The target, a PEP-CTERM sorting domain-containing protein from Oscillatoriales: MFSKLSVNLLLTSAFALAGTAANALTLNGSEGSWSHPIGGSFIEYQTIGEENQIRWGDPVIPGAKSGLGFTGVDGTDLELENVFQIGMLRHFNNVIYGNTAASAVNLALSLDFAEFGLKTFDFNLEIDETPNNGNCMYYSVSSDCSDKISFPITFSPESFEIDGVSYTLSLVGFSYGAGQDILSDFISQEHQISEALLFGKITAVENLTAISTQPEKKVPEPQTIGGFLALGLILTNRFLKRDSLK

The starting design, a 68-residue minibinder: MQLARENEDELLLVVKASDLDYDFDEDMVDSFVDQLRAQYPRFNAYELVKFSVNEGNGIYLYRFLRKK

This is the structural model for those sequences.
Amino acid sequence: MFSKLSVNLLLTSAFALAGTAANALTLNGSEGSWSHPIGGSFIEYQTIGEENQIRWGDPVIPGAKSGLGFTGVDGTDLELENVFQIGMLRHFNNVIYGNTAASAVNLALSLDFAEFGLKTFDFNLEIDETPNNGNCMYYSVSSDCSDKISFPITFSPESFEIDGVSYTLSLVGFSYGAGQDILSDFISQEHQISEALLFGKITAVENLTAISTQPEKKVPEPQTIGGFLALGLILTNRFLKRDSLK
Amino acid sequence: MQLARENEDELLLVVKASDLDYDFDEDMVDSFVDQLRAQYPRFNAYELVKFSVNEGNGIYLYRFLRKK
């Protein structure tokens, strides 16, 4: 008589365990490291508390360089394909002399998974100034001008496998606080420091074998140079090729 | 090379320069896409709409949009 009751309890337990174990990951913590700035003068790297920083520029106020800071998160659980916080990004928007601002930098995001160890994902971060008042022509990075911070490539070229499926870190976007919308760009206001939470997900990708044969360089055909590429029916098909003609 | 689907109409191909046995030039983009289509025929359904280079970390991005 007791064997029939035992079978029902086992089936219930099996469903609960299988559902939970299939998608869960344990993130022990995250860290961001800066490298390979494009542009910028007087580059400095520093760590203050748990924040890794890159600083740049010739500041108008001594010691007030511009830059970026990244602070990772402490341990948390996450699920594959679900959005989670990677960390916090800070932008130090100080007044610096023109031509001393960085325009791009590499951010290496290191995630420590209990199940898979340390995984590092590289992203290019771009800092783009948006003119606000026309006075920005004296300084390339001015406290009077809002900056746009973005990741032009939101998927990492690095991947790892879980049960034969390849995964990477993809960037979902920025949030200015708990309960606020996630945005694709970080618009840094004209404050000395702006903050945004960075969100991503561990997502499936397909790895393709690299093209190992060197492609031939193409020369423009005489008739493909000029106005024929401006036809509306093929503009999207030819727009990039026209710009690539150099 | 990593292929990601941004949405039902768009593909992103991410290529590390270090995975290539040659120095890439923007003049090679059209021939690269031709070779890509020969090796992966699914790309025949898509047009290249943007090519981007990150010189700092050696990453190339190919953005494809589904043909009409």

The site included a target strand around Glu206 and Leu208, the loop continuing through Ile211 and Pro215 to Lys218, and a neighbouring loop bearing Ile153, Phe155 and Pro157. The binder paired its first strand with the target strand, laid its first helix along the long loop, and set its sheet against the other loop. All structures and binding effects here are computed estimates that experiments would have to confirm.

The first variant, with leucine in place of Gln35 and tyrosine in place of Leu61, ranked far worse than the start. Gln35, on the binder's first helix, had rested against target Ile211 and Pro215, and Leu61, on its fourth strand, against target Ile153. Both replacements could in principle suit such nonpolar partners, but no reliable pose emerged, and the contacts did not explain the loss.

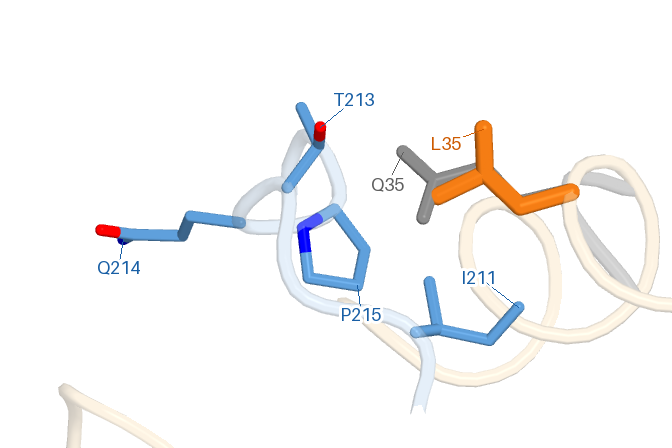
Leucine in place of Gln35, overlaid on the earlier pose near Ile211 and Pro215, with the old side chain gray, the new one orange and target residues blue. In every panel, a dashed line is a polar contact in that particular model; the text follows the consensus of the predictions, so the two can differ.

Glutamate in place of Lys50 and isoleucine in place of Gly56 left predicted affinity about level. Position 50, on the third strand, made no lasting target contact with either charge. Gly56, in a loop, had only grazed target His36 and Ile38, whereas isoleucine packed against target Ile38 and Asn106. The added packing brought no net gain, and the starting design was kept.

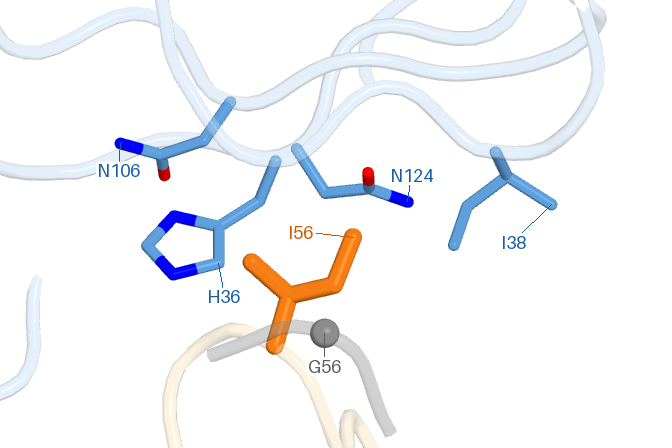
Isoleucine in place of Gly56, with target His36, Ile38, Asn106 and Asn124.

Glutamine in place of Val49, with aspartate in place of Asn54, was predicted to destabilize the complex severely. Both sat on the third strand, where Val49 had no persistent target contact and Asn54 touched target Asn124. No dependable pose was found. Trading a strand-favoring, nonpolar valine for a polar residue may have unsettled the binder's own fold.

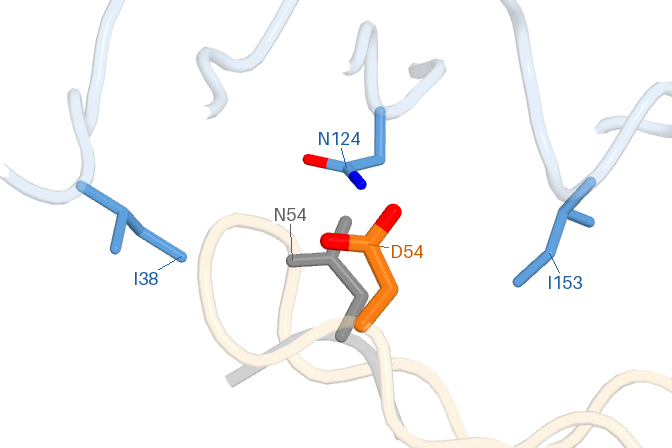
Aspartate in place of Asn54, overlaid on the earlier pose near target Ile38, Asn124 and Ile153.

With glutamine in place of Ala4, aspartate in place of Ser31, lysine in place of Arg42 and phenylalanine in place of Leu48, predicted affinity fell sharply. Ala4 had packed against target Phe155, Ser31 had hydrogen-bonded to the backbone of target Glu216, and Arg42 had formed a salt bridge with target Glu206. Leu48 lay outside the interface. Crowding at Phe155 or repulsion from Glu216 was plausible, but the new pose was too uncertain to tell.

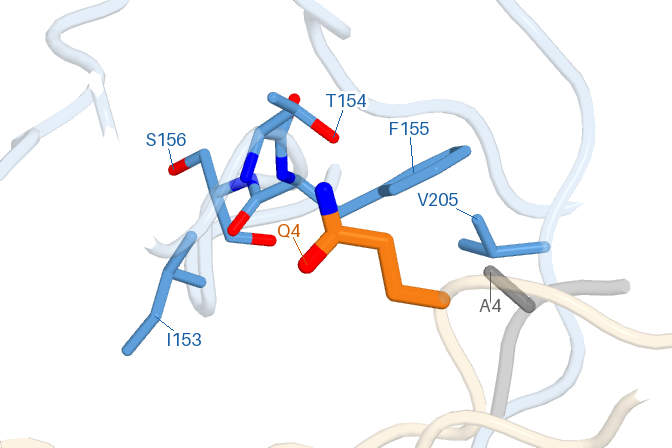
Glutamine in place of Ala4, overlaid on the earlier pose near target Phe155 and Val205.

Histidine in place of both Gln2 and Glu47 ranked much worse, with no trustworthy pose. Gln2, on the first strand, had hydrogen-bonded to the backbone of target Ser156, Pro157 and Glu158, while Glu47 had no regular partner on the target. A rigid ring may have been unable to reproduce the bonds of glutamine's flexible amide.

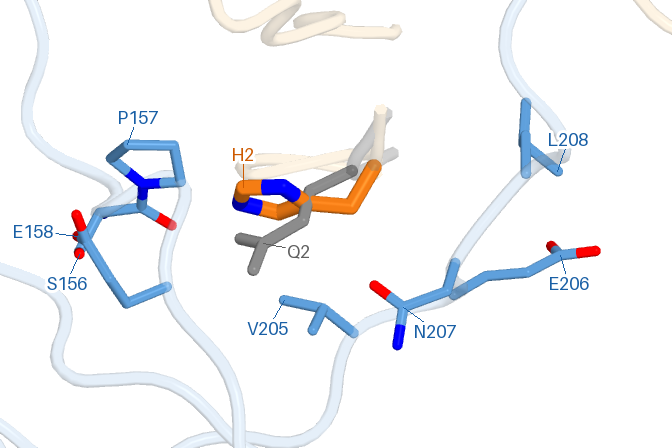
Histidine in place of Gln2, overlaid on the earlier pose near target Ser156, Pro157 and Glu158.

The next variant carried lysine in place of Tyr22, valine in place of Asp25, alanine in place of Glu26 and aspartate in place of Glu47. Its predicted affinity dropped steeply, and it could not be placed reliably. Of these residues, only the binder's loop pair had engaged the target: Tyr22 bonded to the backbone of Ile211 and lay against Thr213 through Pro215, and Asp25 paired with Lys217. Losing both the aromatic ring and the negative charge probably loosened this region.

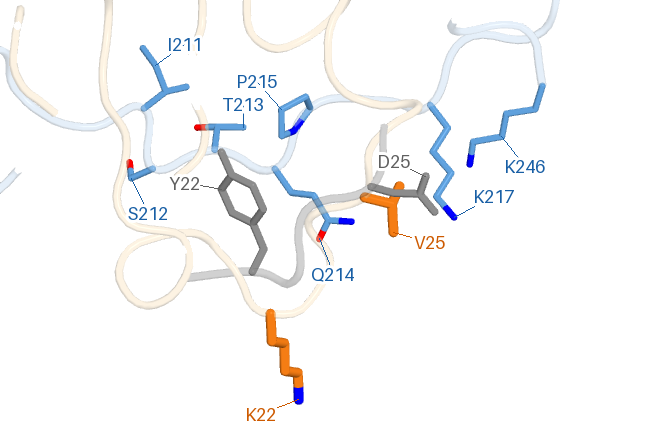
Lysine in place of Tyr22 and valine in place of Asp25, overlaid on the earlier pose near target Ile211, Pro215 and Lys217.

Tryptophan in place of Leu20 and alanine in place of Lys50 ranked about the same as the start and were not kept. Despite its size, the tryptophan only brushed target Ile211 from its loop, as leucine had, and position 50 stayed uninvolved. Elsewhere, binder Gln35 gained a hydrogen bond to the backbone of target Thr213, while binder Met1 lost its packing on target Ile211.

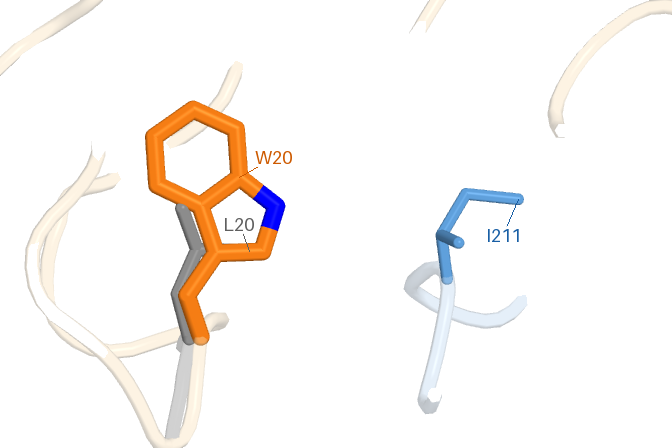
Tryptophan in place of Leu20 near target Ile211, with the old binder overlaid on the new pose.

Asparagine in place of Met28 and glutamate in place of Ser31, both on the first helix, were predicted to destabilize the complex greatly. Met28 had lain across target Gln214, Pro215 and Lys217, but the shorter, polar asparagine held no contact. Glu31 lost serine's bond to the target Glu216 backbone and merely skimmed Pro215 and Lys218. The pose shifted, and binder Tyr22 lost its hydrogen bond and Asp25 its salt bridge, suggesting that these neighbouring contacts depended on one another.

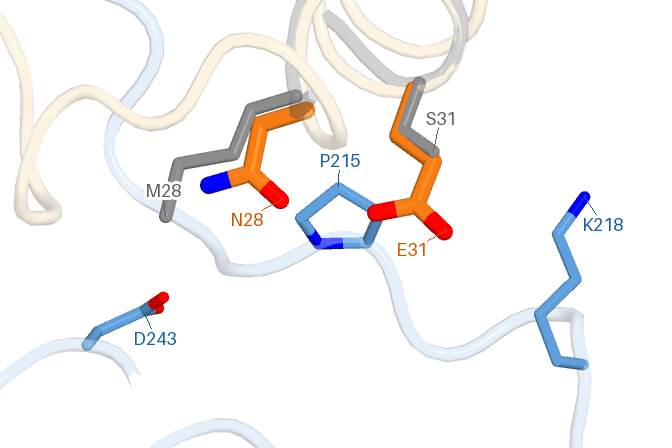
Asparagine in place of Met28 and glutamate in place of Ser31 near target Pro215 and Lys218, with the old binder overlaid on the new pose.

A variant with alanine in place of Leu20, tyrosine in place of both Asp25 and Glu47, and methionine in place of Ile59 ranked far worse. Leu20 and Glu47 had offered the target little, but Asp25 had supplied the charge opposite target Lys217, and Ile59, on the fourth strand, had packed against target Ile153 and Pro157. With no credible pose, the effects of the lost charge and the more flexible methionine could not be separated.

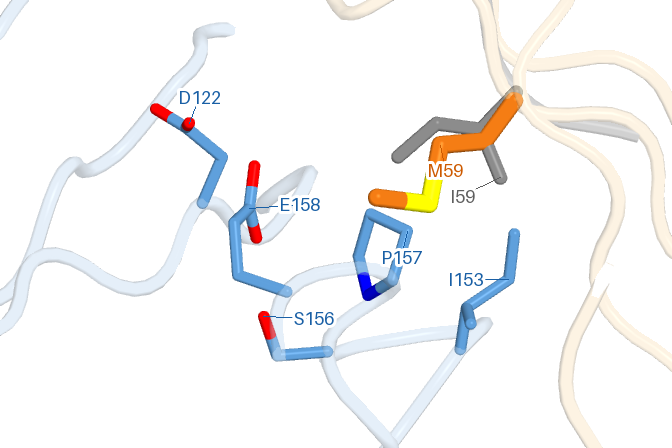
Methionine in place of Ile59, overlaid on the earlier pose near target Ile153 and Pro157.

Predicted affinity fell heavily with proline in place of Leu3, arginine in place of Leu13, phenylalanine in place of Tyr40 and aspartate in place of Glu47. Leu3 had paired backbone to backbone with target Glu206. It and Tyr40 had packed on target Leu208, with Leu13 at the fringe, and Tyr40 had also bonded to the target Thr209 backbone. The pose was unresolved, but proline lacks the backbone NH used in strand pairing, and phenylalanine lacks tyrosine's hydroxyl.

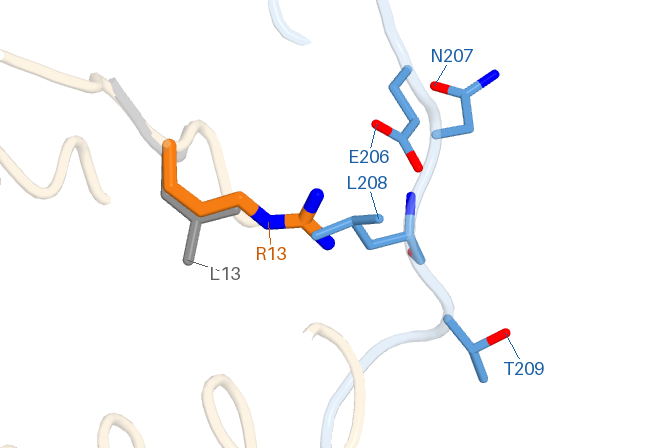
Arginine in place of Leu13, overlaid on the earlier pose near target Glu206 and Leu208.

Glycine in place of Lys16, asparagine in place of Phe32, methionine in place of Leu48 and tyrosine in place of Phe51 together ranked much worse, leaving no reliable pose. Lys16, on the second strand, had touched target Pro157 and paired with Glu158, and Phe32, on the first helix, had covered target Ile211 and Pro215. The other two made no sustained target contact. The smaller side chains at 16 and 32 probably left nonpolar surface uncovered.

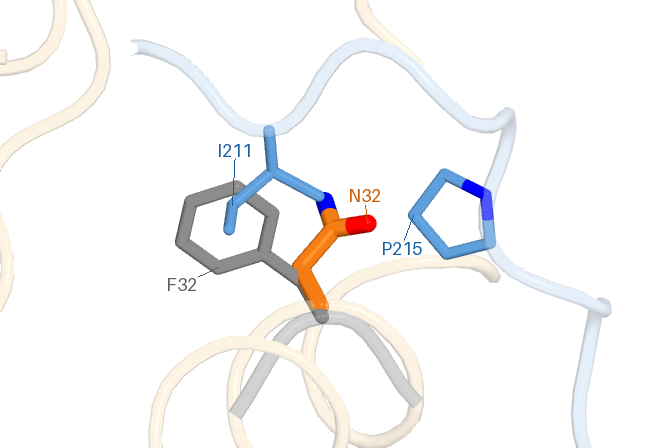
Asparagine in place of Phe32, overlaid on the earlier pose near target Ile211 and Pro215.

Proline in place of Val14, glutamine in place of Asp27, alanine in place of Asp34 and isoleucine in place of Leu61 were predicted to destabilize the complex strongly. Val14 had met target Pro157, Asp27 target Lys217 and Lys218, and Leu61 target Ile153, while Asp34 had no stable partner. No firm pose was obtained, though a proline within the second strand could have disrupted the sheet facing the target.

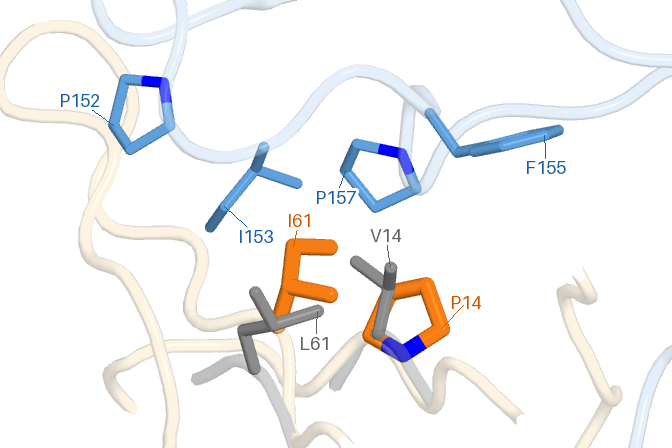
Proline in place of Val14 and isoleucine in place of Leu61, overlaid on the earlier pose near target Ile153, Phe155 and Pro157.

Methionine in place of Lys16, tyrosine in place of Phe32, tryptophan in place of Phe43 and histidine in place of Val49 lowered predicted affinity by a wide margin. The mutations removed the charge opposite target Glu158, enlarged the rings that had met target Ile211 and Leu208, and put a polar residue at the noncontacting position 49. Any of these might have mattered, and the pose was too doubtful to distinguish them.

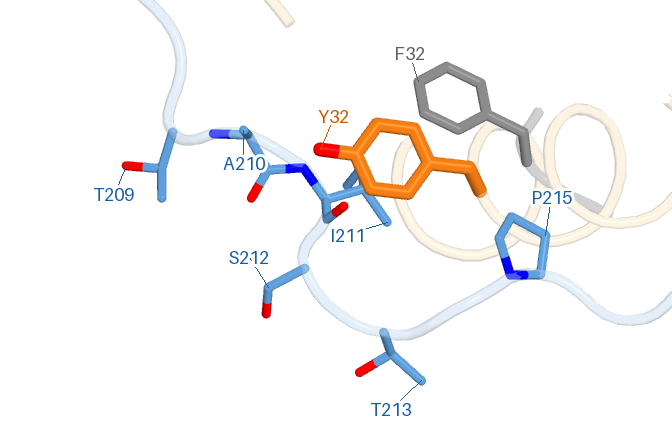
Tyrosine in place of Phe32, overlaid on the earlier pose near target Ile211 and Pro215.

A variant with threonine in place of Asp34, tyrosine in place of Gln39, phenylalanine in place of Tyr40 and isoleucine in place of Phe43 ranked far worse and gave no convincing pose. Asp34 had been uninvolved, but Gln39 had rested on target Ile211, and Tyr40 and Phe43 on target Leu208. Reshaping this cluster and removing the Tyr40 hydroxyl may have spoiled its fit around the target strand.

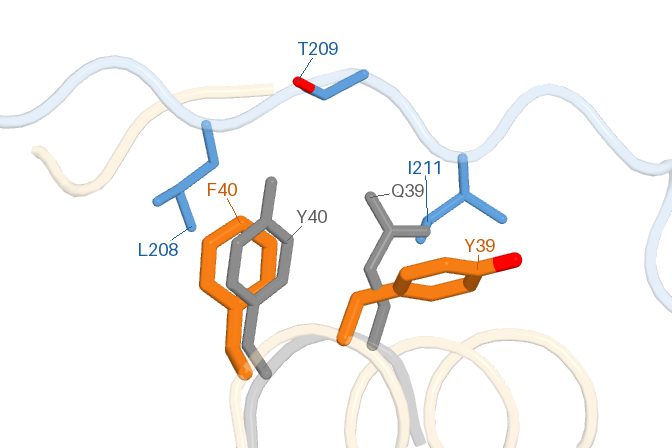
Tyrosine in place of Gln39 and phenylalanine in place of Tyr40, overlaid on the earlier pose near target Leu208, Thr209 and Ile211.

With isoleucine in place of Val49, glutamate in place of Lys50, aspartate in place of Asn54 and isoleucine in place of Gly56, predicted affinity rose greatly, and this variant became the best design so far. Asp54 kept the contact with target Asn124 and added Ile153, while Ile56 spread across target Ile38, Val105, Asn106 and Asn124. Positions 49 and 50 remained outside the interface. Binder Gln35 gained a bond to the target Thr213 backbone, and Tyr22 lost its bond to Ile211.

Glu50 and Ile56 had been neutral as a pair, so the gain apparently required Ile49, Asp54 or both. Asp54 had earlier fared poorly alongside Gln49, which suggested that a branched, nonpolar residue at 49 supported the binder's fold.

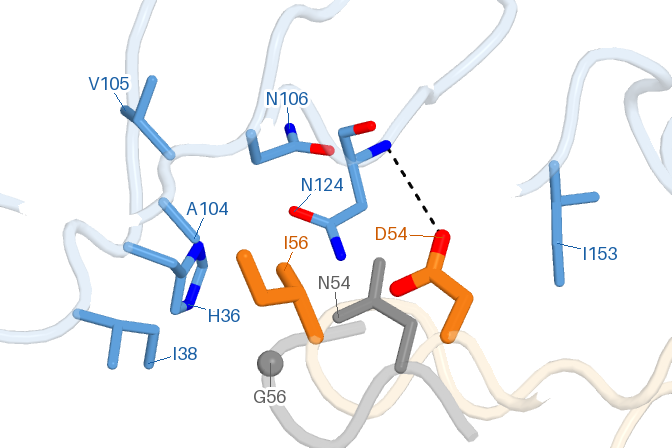
Isoleucine in place of Gly56 and aspartate in place of Asn54, with target Ile38, Val105, Asn106, Asn124 and Ile153.

On this new background, leucine in place of Gln35 and tyrosine in place of Leu61 ranked better, and both were carried forward. Leu35 gave up the bond to target Thr213 but kept the packing on Ile211, Thr213 and Pro215, a largely nonpolar surface suited to leucine. Tyr61 stayed against target Ile153. Binder Glu6 gained contact with target Phe155 and Leu12 with Ile153, while Asp54 left Asn124 and Gln2 rearranged its contacts. The same pair had ranked far worse on the starting design, so its value evidently depended on the surrounding sequence.

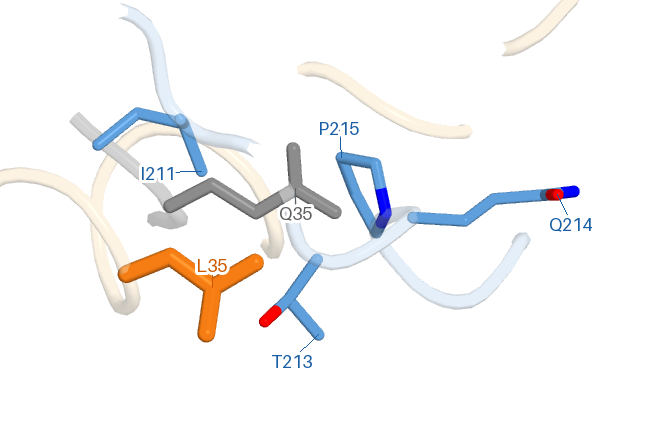
Leucine in place of Gln35, with target Ile211, Thr213, Gln214 and Pro215.

Phenylalanine in place of Leu3 and leucine in place of Asn57 were predicted to destabilize the complex severely relative to the best design so far. Leu3 had packed on target Leu208 from the paired strand, and Asn57, in a loop, had hydrogen-bonded to target Asn106 and touched Asp122. No dependable pose remained. The ring may have been too bulky, or leucine may have been ill suited to those polar partners.

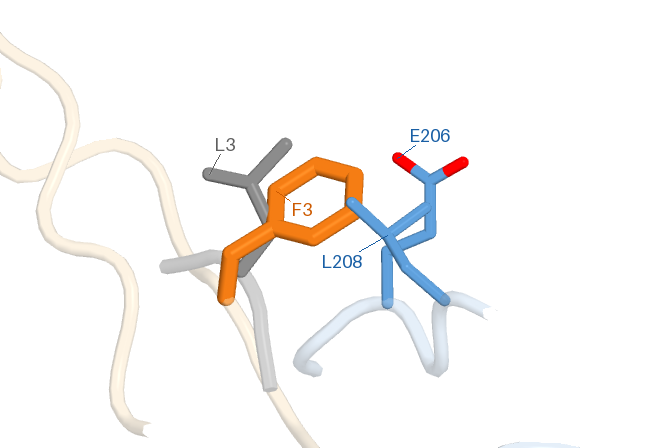
Phenylalanine in place of Leu3, overlaid on the earlier pose near target Glu206 and Leu208.

The best design overall carried Leu35, Ile49, Glu50, Asp54, Ile56 and Tyr61. It ranked far better than the start, and its interface was predicted with confidence.

Its sequence: MQLARENEDELLLVVKASDLDYDFDEDMVDSFVDLLRAQYPRFNAYELIEFSVDEINGIYYYRFLRKK

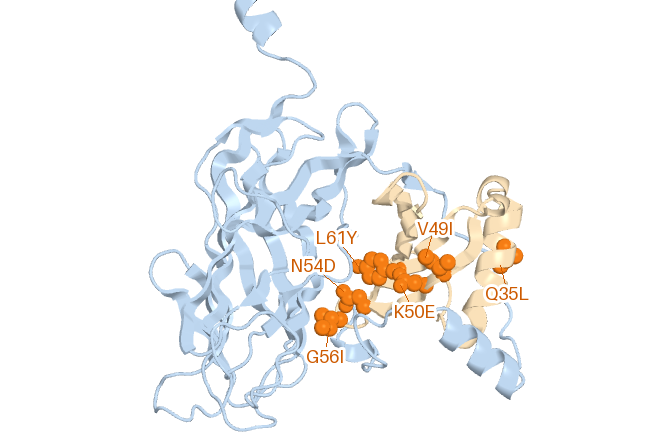
The whole final complex, with the target pale blue, the binder pale orange and the side chains that differ from the start as orange spheres.

Because mutations always came in groups, preferences at single positions remained inferences. The predictions favored a binder whose Met1 and Leu3 paired with the target strand at Leu208 and Glu206, with Tyr40 and Phe43 enclosing Leu208. Target Ile211 and Pro215 suited nonpolar or aromatic side chains, supplied by binder Tyr22, Met28, Phe32 and Leu35. Target Ile153, Phe155 and Pro157 suited a largely nonpolar sheet face of Ala4, Leu12, Val14, Ile59 and Tyr61. Around these patches, the favored designs kept hydrogen bonds from binder Gln2, Ser31, Tyr40 and Asn57, an acid at 25 opposite target Lys217, and arginine at 42 opposite target Glu206. Ile49, Glu50, Asp54 and Ile56 were favored as a set, although in the final model only Ile56 held a target contact, with His36.

The predictions disfavored variants with proline in the binder's strands, polar residues at 28, 32 or 49, an acid at 31, or no hydroxyl at 40. They also favored judging mutations in context, since a pair rejected on one background improved another.